Editing a minibinder against EutM

The target is EutM, a putative bacterial ethanolamine utilization protein.

Target sequence: MKENKMAIKNAIGILETKGFAPLVLGADTAVKAANVDVVEWRQVGSGYVSFVIEGDVAAVRAAIDAATDAASRIGEVISQLVIPRPVDELDESFNRKSK

Starting binder sequence: DERKKIRKELIKSLKDLQKMAKELQKEYDKKKDKDSKDKNALFIIDQSIQYAKEELDEVEKNDKKPYETLKDIKDIVEIIMRMLQ

All structures and binding effects described here were computed, and none was measured.

Design 1. The starting binder served as the template for S48K/D75E. Ser48, on binder helix 2, had packed against target Val24, while Asp75, on helix 3, had grazed target Ala21. Predicted affinity fell far below the template's. No reliable binding pose emerged. A long, charged lysine may fit poorly against valine, although the two edits were not separated.

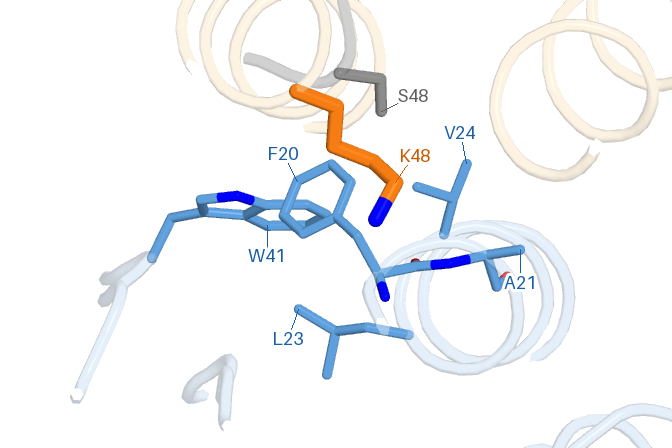
S48K overlaid on the template's pose near target Val24 and Trp41, with the old side chain gray, the new one orange and target residues blue. Throughout, dashed lines are the polar contacts of just the one model drawn; the discussion ignores those that don't recur across predictions.

Design 2. S48A/Y51S changed the same serine along with Tyr51, which had rested on target Phe20 and Gln43. With these edits in place, the target was predicted to be engaged far less well. The model gave no dependable complex, leaving no contacts to show which edit mattered.

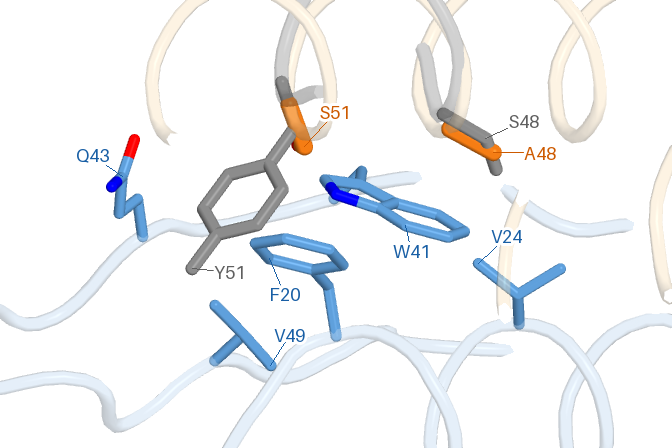
S48A/Y51S with target Phe20, Val24 and Gln43.

Design 3. E54D/I79V shortened two side chains. Glu54 had brushed target Gln43, and Ile79, on helix 3, had packed against target Ala21, Val24 and Leu25. Modelled in complex, the variant appeared a much weaker binder. Asp54 made no lasting contact, Val79 no longer reached Ala21, and binder Asp72 lost its hydrogen bond to the backbone of target Phe20. Thinner packing may have loosened helix 3.

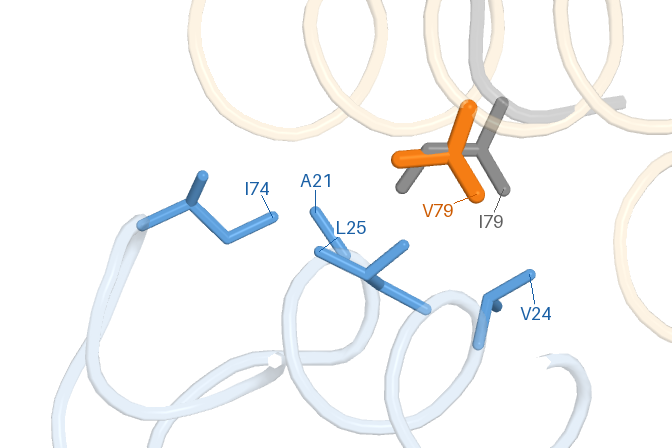
I79V with target Ala21, Val24 and Leu25.

Design 4. N40D altered a helix 2 asparagine that had packed on target Val31 and Asp37 and hydrogen-bonded to Asp37 and the backbone of Val36 and Val38. Its predicted affinity came out far behind the template's. No trustworthy pose remained. Aspartate has nearly the same shape but lacks the amide's hydrogen bond donor, and its charge probably repelled Asp37.

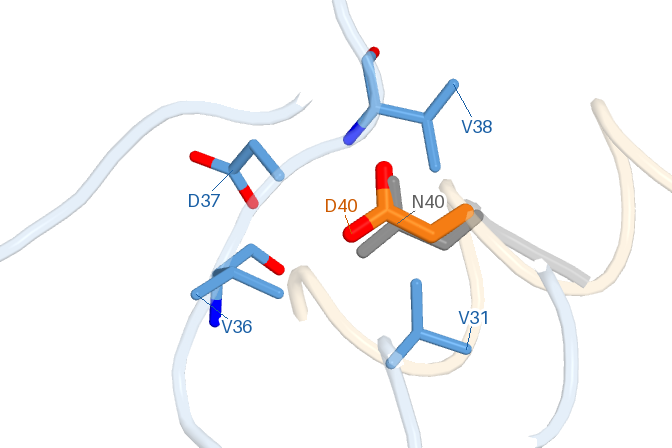
N40D with target Val31, Val36, Asp37 and Val38.

Design 5. F43L/D72E touched both binding helices. Phe43 had lain against target Val38 and Trp41, while Asp72 had packed on target Gly19 and hydrogen-bonded to the backbone of Phe20 and Ala21. Predicted affinity was roughly retained, and the template stayed unchanged. Leu43 kept only Val38, and Glu72 only the bond to Phe20. Preserving a hydrophobic group at 43 and a carboxylate at 72 may have been enough.

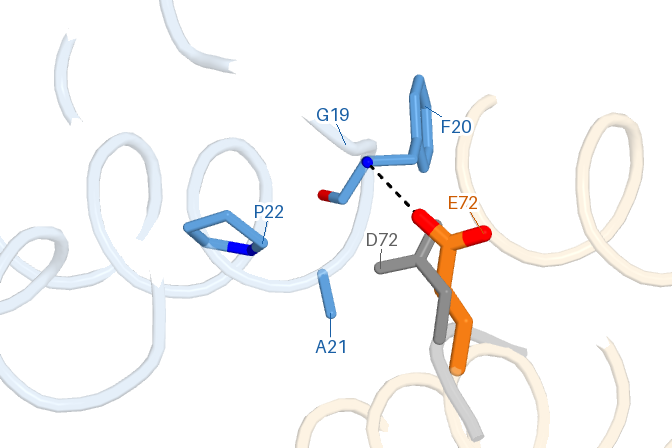
D72E with target Gly19, Phe20 and Ala21.

Design 6. K37F/Y51Q replaced Lys37, which had hydrogen-bonded to the backbone of target Val31 and Ala34, and Tyr51, which had contacted target Phe20 and Gln43. With this pair, modelled engagement was far worse than the template's. The binder found no convincing placement. Phenylalanine cannot make lysine's side-chain hydrogen bonds, but its share of the loss was unresolved.

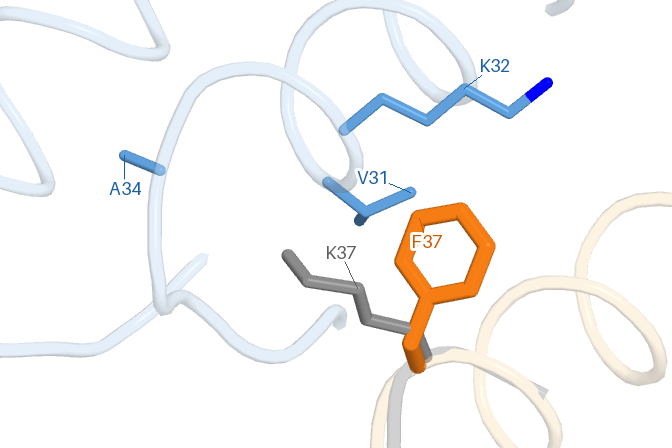
K37F overlaid on the template's pose, with target Val31 and Ala34.

Design 7. I44V/Q47E changed the middle of helix 2. Ile44 had nestled among target Ala27, Val31, Val38 and Trp41, and Gln47 had leaned on Trp41. The modelled variant looked a much weaker binder. Val44 lost Val31 and Val38, Glu47 still touched Trp41, and binder Asp72 lost its bond to target Phe20. Valine probably underfilled the hydrophobic site, and the added negative charge may have contributed.

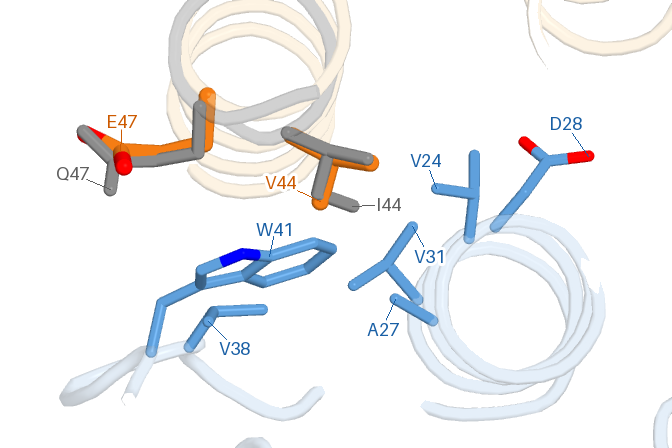
I44V/Q47E with target Ala27, Val31, Val38 and Trp41.

Design 8. I44G/E54Q removed the side chain of that same isoleucine and neutralized Glu54, at the fringe of target Gln43. Computed affinity came out far behind the template's. No credible pose was found. Glycine would leave the hydrophobic site empty, a plausible cause, though it was not tested alone.

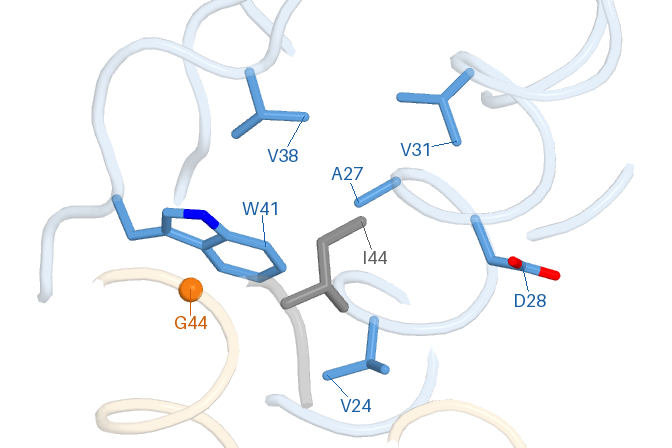
I44G with target Ala27, Val31, Val38 and Trp41.

Design 9. F43E/Q47D put acids in place of two residues that had packed on target Trp41, with Phe43 also covering Val38. Predicted affinity was greatly diminished. The complex had no well-defined arrangement. Carboxylates are costly to bury against nonpolar groups, and these would also have faced a strand carrying target Asp37 and Glu40.

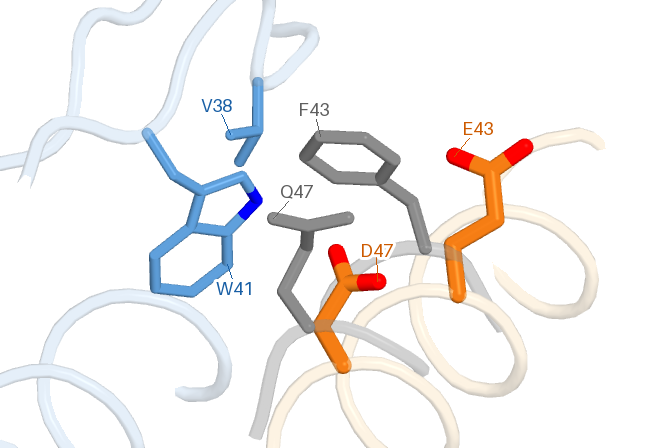
F43E/Q47D with target Val38 and Trp41.

Design 10. N40F/S48I placed hydrophobic residues at Asn40, which had bonded to target Val36, Asp37 and Val38, and at Ser48, which had touched target Val24. With them, the target was predicted to be held far more weakly. The model settled on no clear pose. Phenylalanine would forfeit the asparagine's hydrogen bonds, and either larger side chain could have crowded the interface.

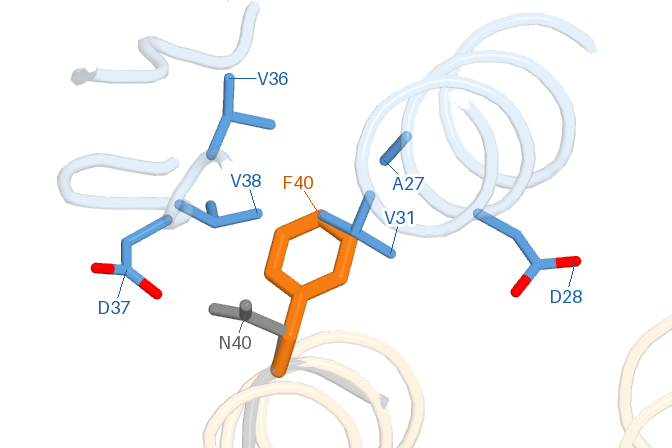
N40F overlaid on the template's pose, with target Val31, Val36, Asp37 and Val38.

Design 11. I76T changed a helix 3 isoleucine that had packed on target Phe20 and Ala21. Modelled with the target, the variant appeared a stronger binder, and it became the template. Thr76 still touched Phe20 and now hydrogen-bonded to the backbone of Ala21, while binder Asp72 gained packing on Phe20. Threonine keeps a branched shape but adds a hydroxyl, which probably suited the exposed backbone at the start of this target helix.

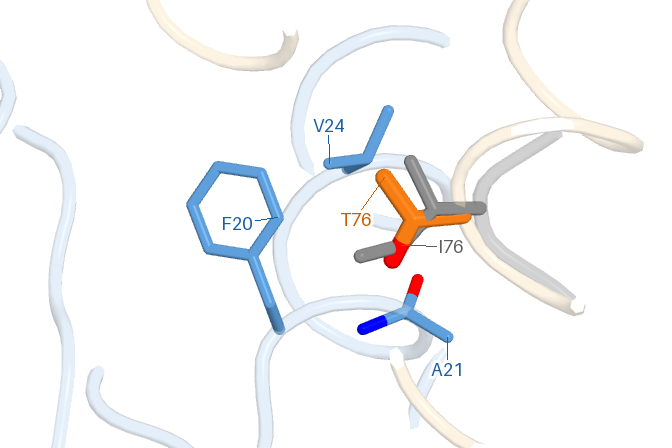
I76T with target Phe20, Ala21 and Val24.

Design 12. Q47K/Y51G replaced Gln47, which had lain on target Trp41, and Tyr51, which in this template contacted target Phe20, Gln43 and Val49. Predicted affinity came out ahead, and both edits were carried forward. Lys47 stayed on Trp41, whereas Gly51 only skimmed Phe20 and Gln43. Lysine can pair its charge with an aromatic face, which would fit the poor showing of acids at 47, but neither edit was isolated. The tyrosine ring was evidently dispensable here, so its loss alone may not explain designs 2 and 6.

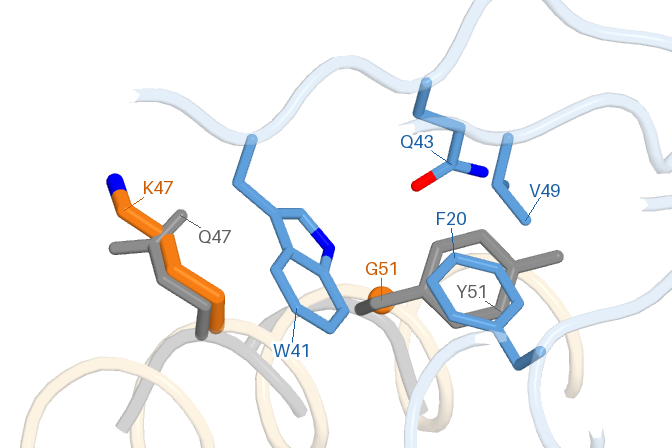
Q47K/Y51G with target Phe20, Trp41, Gln43 and Val49.

Design 13. E54K/D72K reversed two charges. Glu54 had grazed target Gln43, and Asp72 had packed on target Gly19 and Phe20 while bonding to the backbone of Phe20 and Ala21. Predicted affinity dropped far below the template's. Neither lysine kept a stable contact, and binder Thr76 lost its bond to Ala21, though it gained packing on Phe20. The free backbone NH groups at the start of a helix favor acceptors and negative charge, and lysine offers neither.

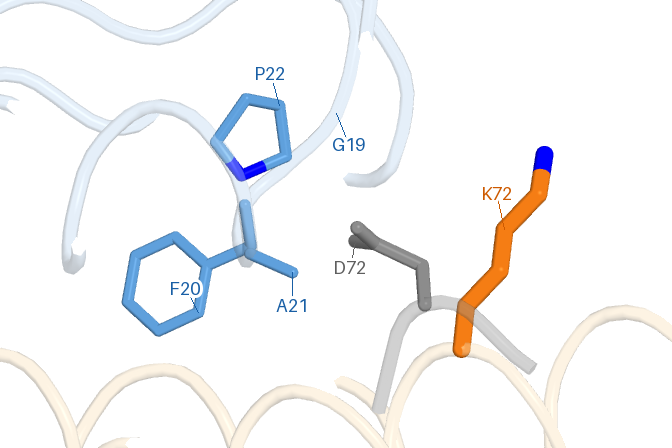
D72K with target Gly19, Phe20 and Ala21.

Design 14. S48G/N62D changed Ser48, which had packed on target Val24, and Asn62, a loop residue with no regular target contact. With these edits, the target was predicted to be engaged better, and both entered the template. Gly48 only brushed Val24, and Asp62 made no lasting contact. Binder Ile44 now reached Val24 and Thr76 packed on target Ala21, although Asp72 stopped packing on Phe20. Glycine may have let helix 2 settle closer, consistent with the losses in every design that enlarged or made more hydrophobic the residue at 48, but Asp62 could also have contributed.

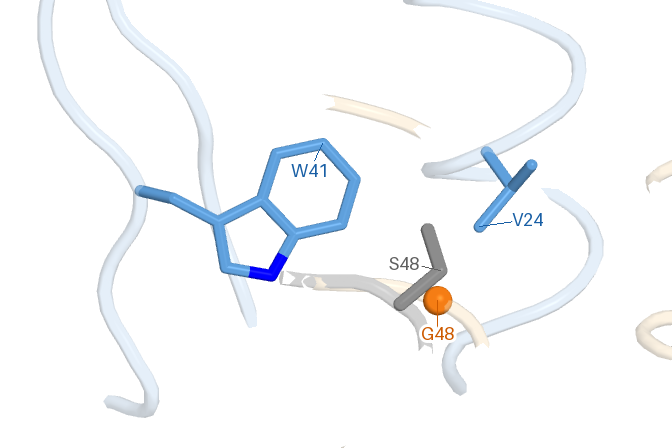
S48G with target Val24 and Trp41.

Design 15. K39R changed a helix 2 lysine that had made no sustained target contact. The modelled variant seemed about the same as a binder and was not kept. Arg39 lightly touched target Asp37 and Val38, while binder Ile79 lost its packing on target Val24. So glancing a contact probably added little.

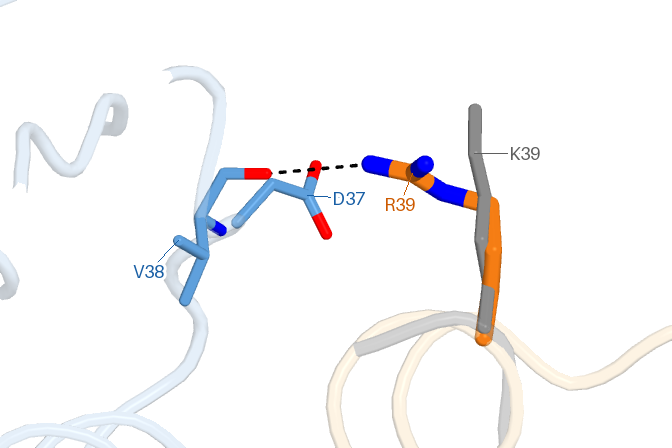
K39R with target Asp37 and Val38.

Design 16. E55K/D72N replaced Glu55, which had packed on target Phe20, and Asp72, which had touched target Gly19 and bonded to the backbone of Phe20 and Ala21. Computed affinity came out far behind the template's. Lys55 merely grazed target Gly47, and Asn72 only brushed Ala21, with both hydrogen bonds gone. Together with designs 5 and 13, this suggested a need for negative charge at 72, although the loss at 55 may also have mattered.

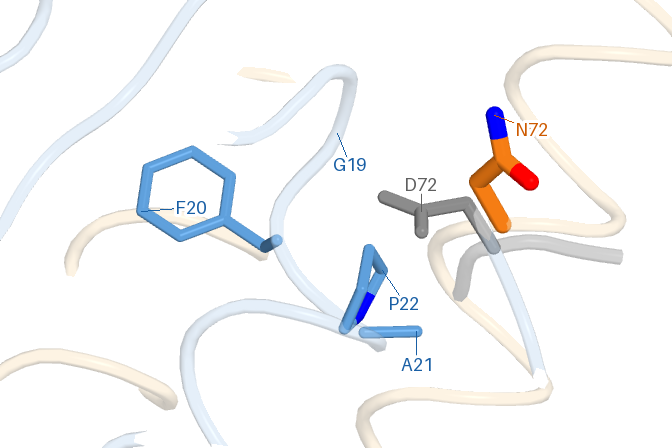
D72N with target Gly19, Phe20 and Ala21.

Design 17. K15N/D63P changed Lys15 on helix 1 and Asp63 in a loop, neither in regular contact with the target. Predicted affinity was essentially retained, and the template stood. The new residues also made no lasting contact, which probably explains the lack of effect.

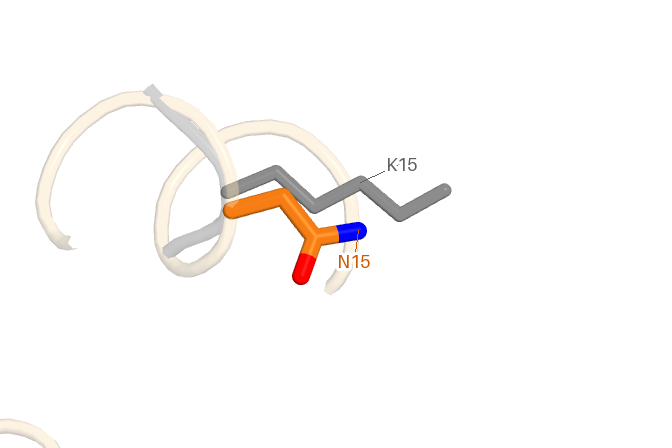
K15N, with no target residue near enough to be drawn.

The best design overall was design 14, which carried Q47K/S48G/Y51G/N62D/I76T. It was predicted to bind far better than the starting binder, with a confidently modelled interface.

Final binder sequence: DERKKIRKELIKSLKDLQKMAKELQKEYDKKKDKDSKDKNALFIIDKGIQGAKEELDEVEKDDKKPYETLKDIKDTVEIIMRMLQ

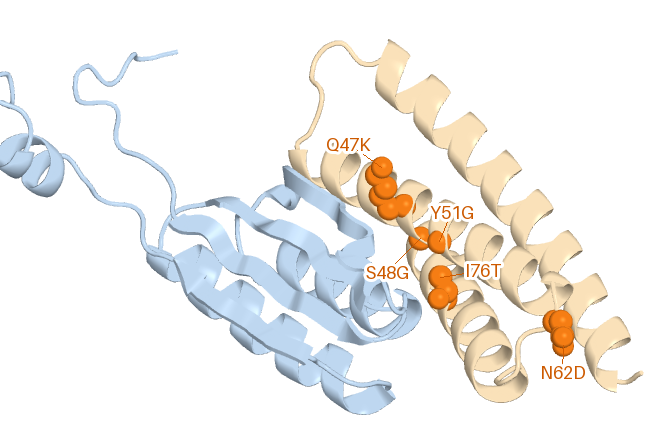
The final complex, with the target pale blue, the binder pale orange and side chains that differ from the start as orange spheres.

The predictions favored a hydrophobic center with a polar anchor on either side. On binder helix 2, Asn40 supplied an amide for target Val36, Asp37 and Val38. Ile44 filled the site formed by target Val24, Ala27, Val31, Val38 and Trp41, with a hydrophobic residue at 43 and lysine at 47 alongside. Glycines at 48 and 51 were favored in combination with other edits, and Glu55 rested on target Phe20. On binder helix 3, a carboxylate at 72 and the hydroxyl of Thr76 met the target backbone at Phe20 and Ala21. Ile79 covered target Ala21, Val24 and Leu25, and Met83 packed on target Asp28.

The predictions disfavored aspartate or phenylalanine at binder position 40, acids at 43 and 47, smaller residues at 44 and 79, bulk at 48, and loss of the negative charge at 72. Apart from N40D, these warnings came from paired edits and are correspondingly less certain.